User: The target is elongation factor 1-beta from Halobacteriales, possibly just one domain of it: MQAQRTPTVTATAEVEIRVPRDGDALERDAETVLERLDAVDRAEVDGLTGVTPTLNDLQVGANVRLTLRLDGAGDPAAATREALADGFGVREVSVVEVRDPA

The starting design is an 80-residue minibinder: SEEELKAVNKALLALINEPSEERAEAFERESEKFKRKHEELRREAEREGDLEELEELEAMEIAHDVYVDQFEKAVRRYNN

Computed backbone of the complex, before any changes:
């Protein structure tokens, strides 16, 4: 059983995300997709690494900094990778690094 | 060609990540290089009847149009 509050994990990752073609700011669109994931409280894009048109949308590569709520079981980097990889609109996840708590 | 399209993409990313007039001008230069090479290759493929090459060139043109649209959005944000 988890404690009363789920611990917050801060992580960085390289991700590839599908965003709408008709958006306005790619960084904000990518952050929005990530923030819709259940485990993700906040996403900040540090920089775009790619933009590739696809049939219905854009595939955007980005370096991101994330704040997540994870259940605390097991390796936090593996849990972060799994939470992102299972997310709607997330196509690739690599270079996951969990930040040490302050 | 693919090389020129990659240069356009790279210039777009640089502009989005760190907007400046220099980077906007660099995008415009790379976009013009792509258009010139693309037209040359398209005319050659048409003369040879190379349908597969024409399909590849069309896909590159579509990608370039997306990059131009994103460029225009980025310039609008920078100027405002």
């Amino acid at each position: 059983m988890q404690a009363q509050r789920t611990p917050t994990v801060t992580a960085t990752a390289e991700v590839e995300i599908r965003v709408p073609r008709d958006g306005d700011a790619l960084e904000r669109d990518a952050e929005t997709v990530l923030e819709r994931l259940d485990a993700v409280d906040r996403a900040e894009v540090d920089g775009l690494t790619g933009v590739t048109p696809t049939l219905n949308d854009l595939q955007v590569g980005a370096n991101v900094r994330l704040t997540l709520r994870l259940d605390g079981a097991g390796d936090p980097a593996a849990a972060t990778r799994e939470a992102l990889a299972d997310g709607f609109g997330v196509r690739e996840v690599s270079v996951v690094e969990v930040r040490d708590p302050a | 060609s693919e090389e020129e399209l990659k240069a356009v993409n790279k210039a777009l990313l640089a502009l989005i990540n760190e907007p400046s007039e220099e980077r906007a001008e660099a995008f415009e230069r790379e976009s013009e290089k792509f258009k010139r090479k693309h037209e040359e290759l398209r005319r050659e493929a048409e003369r040879e009847g190379d349908l597969e090459e024409l399909e590849e060139l069309e896909a590159m043109e579509i990608a370039h149009d997306v990059y131009v649209d994103q460029f225009e959005k980025a310039v609008r944000r920078y100027n405002n």

Where do the two meet?

Model: The binder's first helix lies along a target strand, with L13, I16 and N17 against the target's G47 to G50. From its third helix, A63, V66 and Y67 gather around the target's P53, while Q70, K73 and R77 reach the target's L26, G23 and A25, respectively. All structures and binding outcomes here are computer predictions, not measurements.

User: The binder's V66 rests on the target's P53 and L58. What does V66->Y do?

Model: Computed binding goes down, and the variant has no reliable placement on the target. Tyrosine may be too bulky for the space valine fills. The starting design remains the parent sequence.

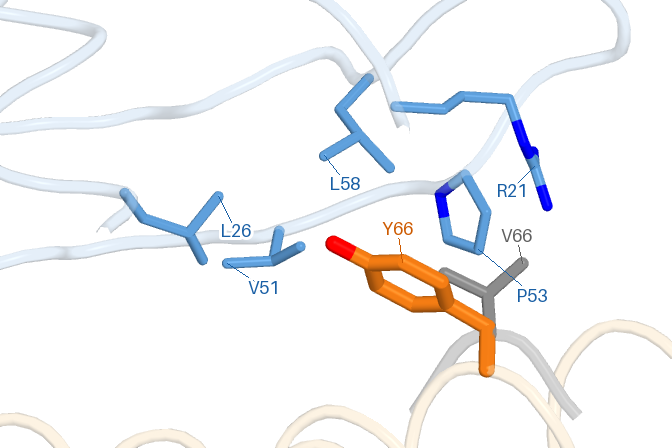
V66->Y near the target's R21, L26, V51, P53 and L58, with the old side chain gray, the new one orange and target residues blue. Throughout, dashed lines are the polar contacts of just the one model drawn; the text counts only contacts that most of the models share.

User: What about L15->F + H38->N, in the first and second helices? Neither original residue has a lasting target contact.

Model: The pair is expected to enhance affinity, and becomes the parent sequence. The new residues also stay off the target. Elsewhere, the binder's Q70 picks up the target's L58, while A63 loses the target's P53. The effect may be indirect, and the contacts don't explain it.

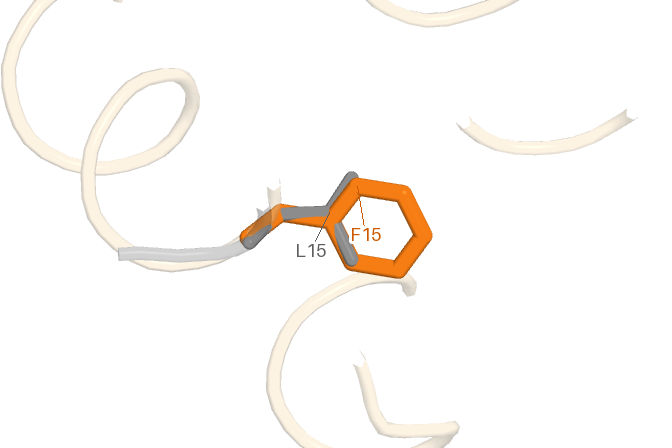
L15->F, with no target residue near enough to draw.

User: The binder's A24, in the second helix, and I62, in the third, also lack steady contacts. How does A24->I + I62->F fare?

Model: It is a predicted gain, and both substitutions carry forward. I24 stays clear of the target, but F62 lies against R21 in a target loop. Aromatic rings pair well with arginine's flat, charged end, which could account for the gain, though I24 may contribute too.

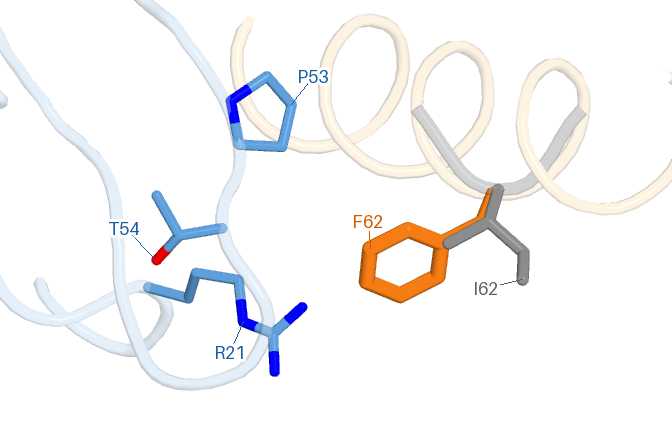
I62->F beside the target's R21, P53 and T54.

User: N9, in the first helix, only grazes the target's V51. What happens with N9->E?

Model: Computed binding goes up sharply, so E9 joins the parent sequence. It hydrogen-bonds to the backbone of the target's V51, probably because the longer glutamate can reach an exposed NH on the strand. The binder's Y67 now packs and hydrogen-bonds there too, and A63 regains the target's P53, although L13 loses contact with V51.

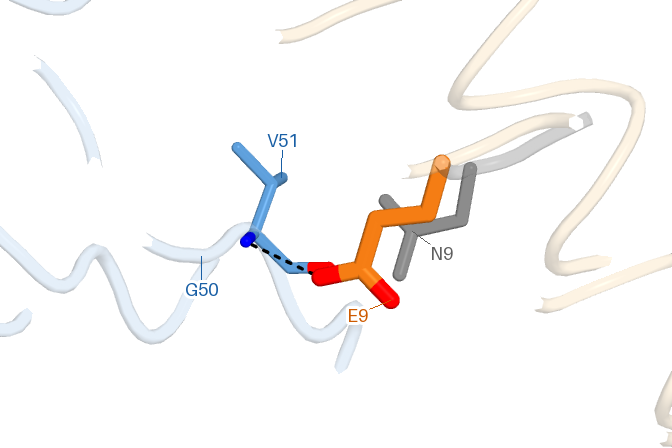
N9->E beside the target's G50 and V51.

User: N17 sits against the target's G47 and L48, hydrogen-bonding to the L48 backbone, and F62 leans on the target's R21. And with N17->Q + F62->D?

Model: This is expected to be a weaker binder, so the parent sequence stays. Q17 loses the hydrogen bond and just brushes the target's D46, G47 and L48, perhaps being too long for that spot. D62 forms no stable contact, despite a charge opposite to arginine's. Either loss could be responsible.

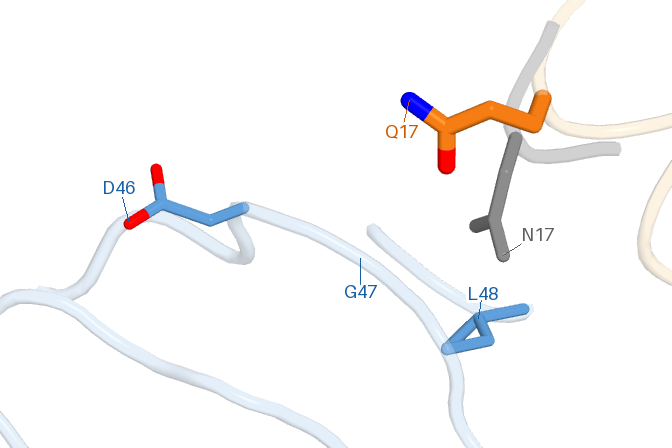
N17->Q beside the target's D46, G47 and L48.

User: I16 touches the target's L48, and Q70 its L26 and L58. What comes of I16->F + Q70->V?

Model: The combination is predicted to impair binding and is dropped. F16 extends to the target's L26 and E27 as well as L48, but the short V70 hardly reaches L26 and L58, and the binder's N17 comes off the target's G47. The ring may crowd the site, or valine may leave a gap.

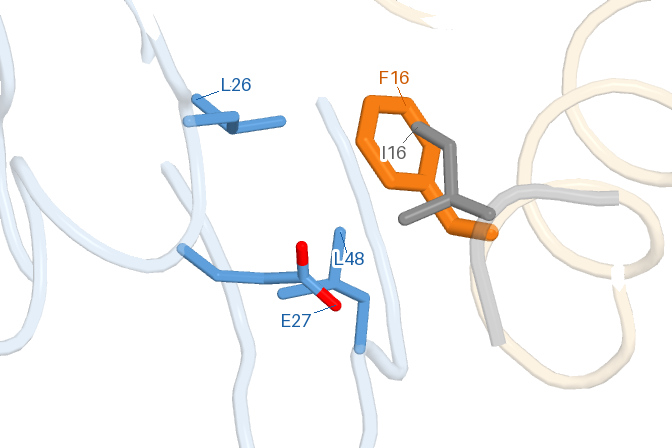
I16->F beside the target's L26, E27 and L48.

User: Take Q70->F + R77->Y. Q70 lies on those same target leucines, and R77 on the target's A25.

Model: That is a predicted loss, leaving the parent sequence unchanged. F70 keeps both leucines and adds the target's R21, whereas Y77 gives up A25 and only skims the target's D24. Losing glutamine's polar tip could matter, as could removing a positive charge near an acidic stretch of the target.

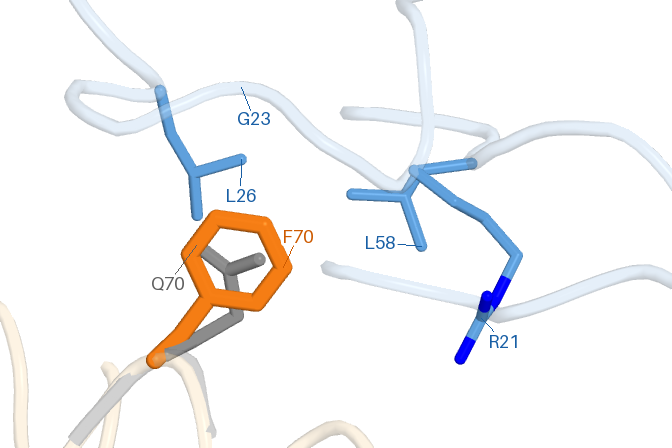
Q70->F among the target's R21, G23, L26 and L58.

User: E9 hydrogen-bonds to the backbone of the target's V51. What does E9->K do?

Model: It is expected to reduce affinity, so glutamate stays. K9 only brushes the target's V51 and T52, and lysine cannot accept a hydrogen bond from a backbone NH, which likely explains the loss. The binder's L13 also slips off the target's T49, and a new salt bridge from R77 to the target's E27 does not make up the difference.

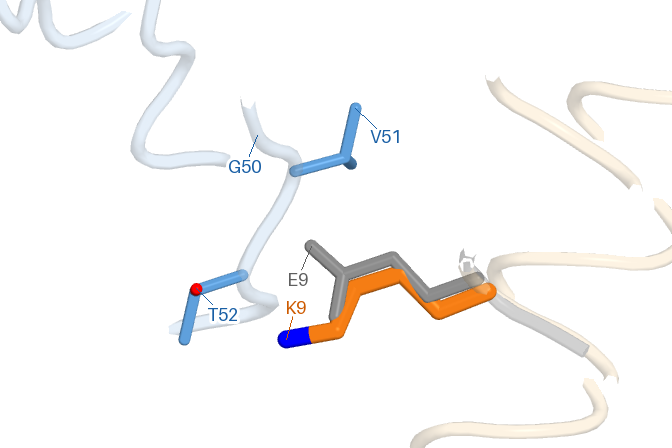
E9->K beside the target's G50, V51 and T52.

User: How about Q70->M alone, where glutamine contacts the target's L26 and L58?

Model: Computed binding goes down, and Q70 is retained. Methionine settles against the target's V51 instead of the leucines. Although similar in length, it lacks the amide, which may help hold glutamine in place.

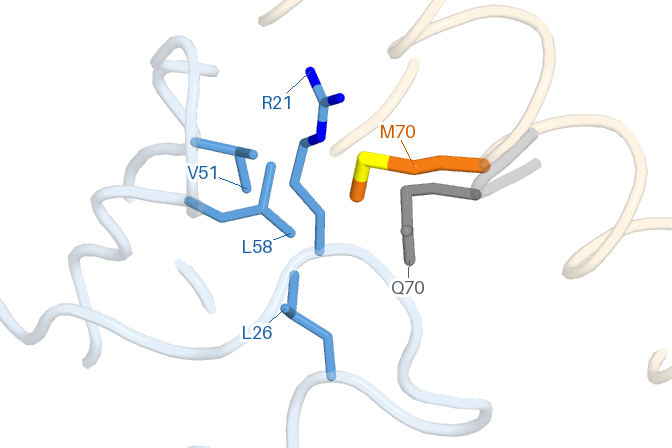
Q70->M among the target's R21, L26, V51 and L58.

User: L13 covers the target's L48, T49 and G50, and K73 hydrogen-bonds to the backbone of the target's G23. What of L13->M + K73->M?

Model: The variant is expected to be a weaker binder and is not kept. M13 preserves leucine's contacts and adds the target's V51. M73 rests on the target's D24 but cannot make lysine's hydrogen bond. That is a plausible cause, though methionine's flexibility at 13 could also cost something.

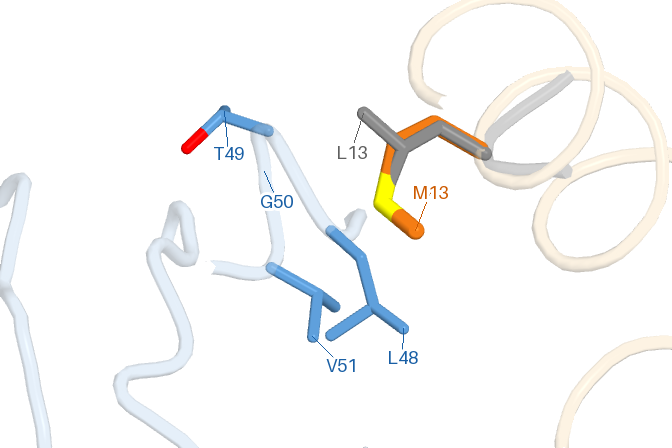
L13->M against the target's L48, T49, G50 and V51.

User: And E9->I + L13->Y, replacing the hydrogen bond to the target's V51 and the leucine over its L48 to G50?

Model: The predicted loss is large, and both are discarded. No dependable bound arrangement emerges. Isoleucine's side chain cannot hydrogen-bond, and tyrosine may be too big to lie against the strand, but their effects cannot be separated.

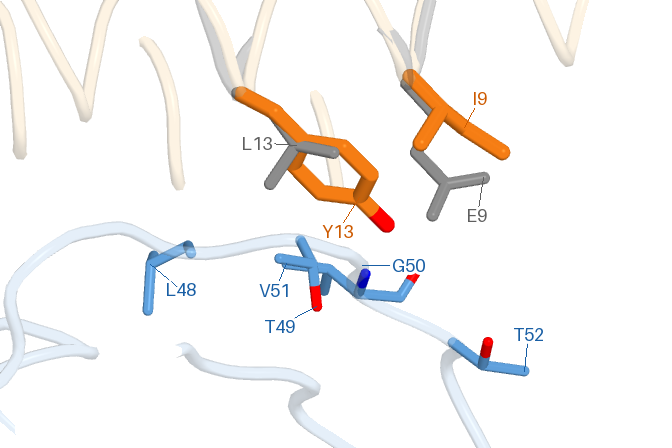
E9->I + L13->Y laid onto the parent sequence's pose, near the target's L48, T49, G50, V51 and T52.

User: What if L13->K is the only change over that stretch of strand?

Model: It is predicted to impair binding severely, again with no trustworthy pose, so L13 stays. Lysine would put a charge on the largely nonpolar patch around the target's L48 and G50, where shedding water is probably costly.

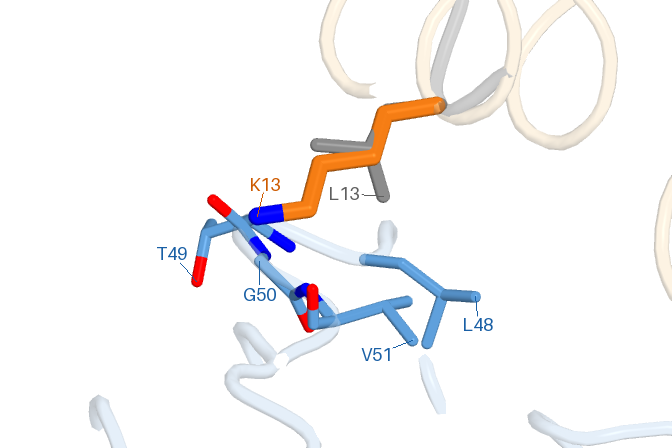
L13->K laid onto the parent sequence's pose, near the target's L48, T49, G50 and V51.

User: Q70 packs against the target's L26 and L58. How does Q70->Y compare?

Model: Computed binding is about level, and the parent sequence keeps glutamine. Y70 holds both leucines and hydrogen-bonds to the backbone of the target's G23. Like glutamine, it combines a packing surface with a polar tip, which may be why it is tolerated.

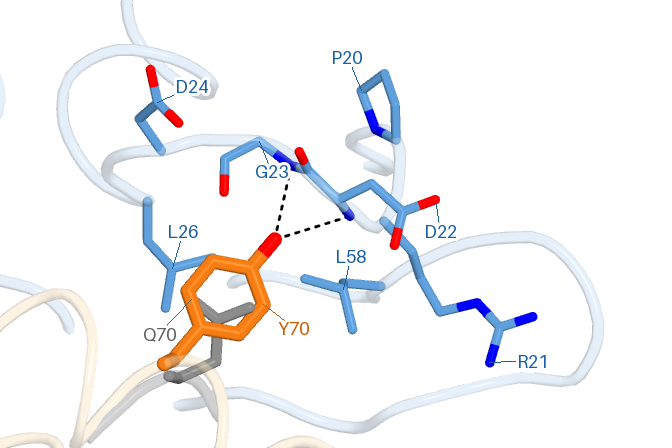
Q70->Y among the target's P20 to D24, L26 and L58.

User: What about E9->D + R77->L? E9 bonds to the target's V51 backbone, and R77 lies on its A25.

Model: Computed binding goes down steeply, and neither is adopted. L77 still contacts A25, but D9 loses the hydrogen bond and scarcely meets V51, while the binder's A63 leaves the target's P53. Aspartate has the same charge but seems too short, as asparagine did. Losing arginine may add to the drop.

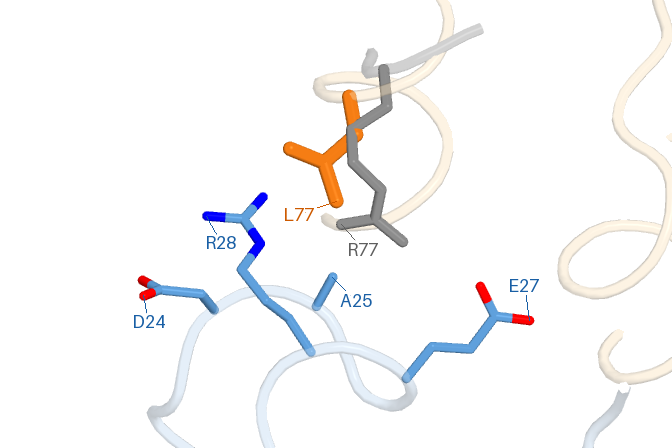
R77->L near the target's D24, A25, E27 and R28.

User: And L13->A + R77->A, trimming the side chains over the target's L48 to G50 and its A25?

Model: This is expected to reduce affinity, so both originals stay. A13 just grazes the target's L48, and A77 has no steady partner. The binder's E9 and I16 gain packing on the target's V51 and E27, respectively, but F62 loses the target's R21. The alanines probably leave too much surface uncovered.

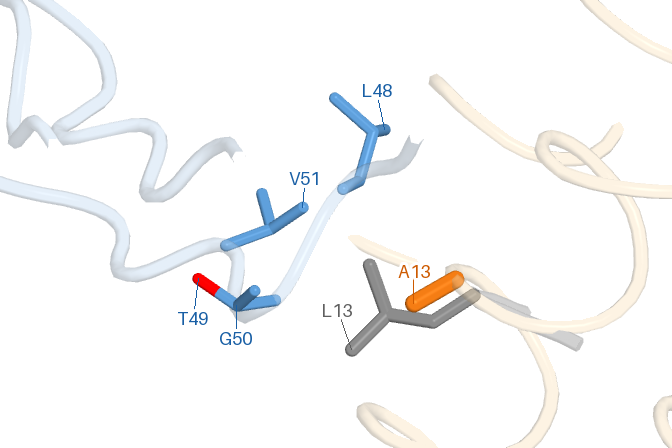
L13->A near the target's L48, T49, G50 and V51.

User: F62 rests against the target's R21. What does F62->Y do?

Model: Predicted affinity is essentially unchanged, and F62 remains. Y62 keeps the packing and adds hydrogen bonds to the target's R21 and T54 backbone. These may merely replace bonds to water, leaving the ring as the useful part.

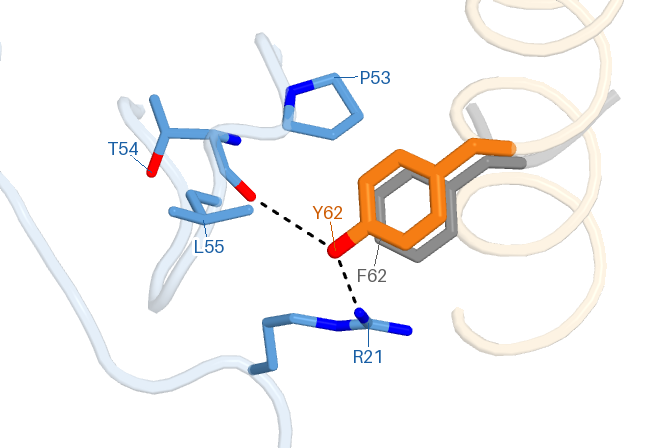
F62->Y beside the target's R21, P53, T54 and L55.

User: Which design comes out best overall?

Model: The one carrying N9->E + L15->F + A24->I + H38->N + I62->F. It is expected to be a far stronger binder than the start, with a confidently modelled interface: SEEELKAVEKALLAFINEPSEERIEAFERESEKFKRKNEELRREAEREGDLEELEELEAMEFAHDVYVDQFEKAVRRYNN

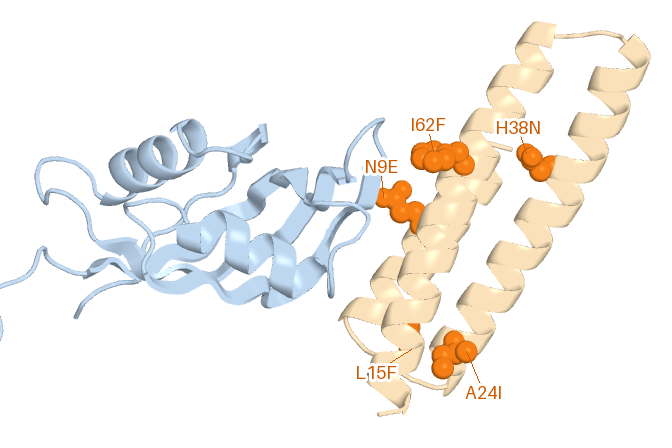
The final complex, with the target pale blue, the binder pale orange and side chains that differ from the start as orange spheres.

User: What does this target want from a binder?

Model: Along the target's G47 to V51 strand, the predictions favor glutamate at binder position 9, long enough to reach the V51 backbone, and leucine at 13. Changes to I16 and N17, which meet the target's L48, appear only in pairs, so the case for keeping them is less certain.

On the third helix, they favor A63, V66 and Y67 around the target's P53, an aromatic ring at 62 against its R21, and glutamine or tyrosine at 70 over its L26 and L58. K73 and R77 suit the target's G23 to A25 loop, though neither is varied alone.

The predictions argue against a shorter or positive side chain at 9, lysine at 13, tyrosine's bulk at 66 and a wholly nonpolar residue at 70. Extra contacts alone do not ensure better computed binding.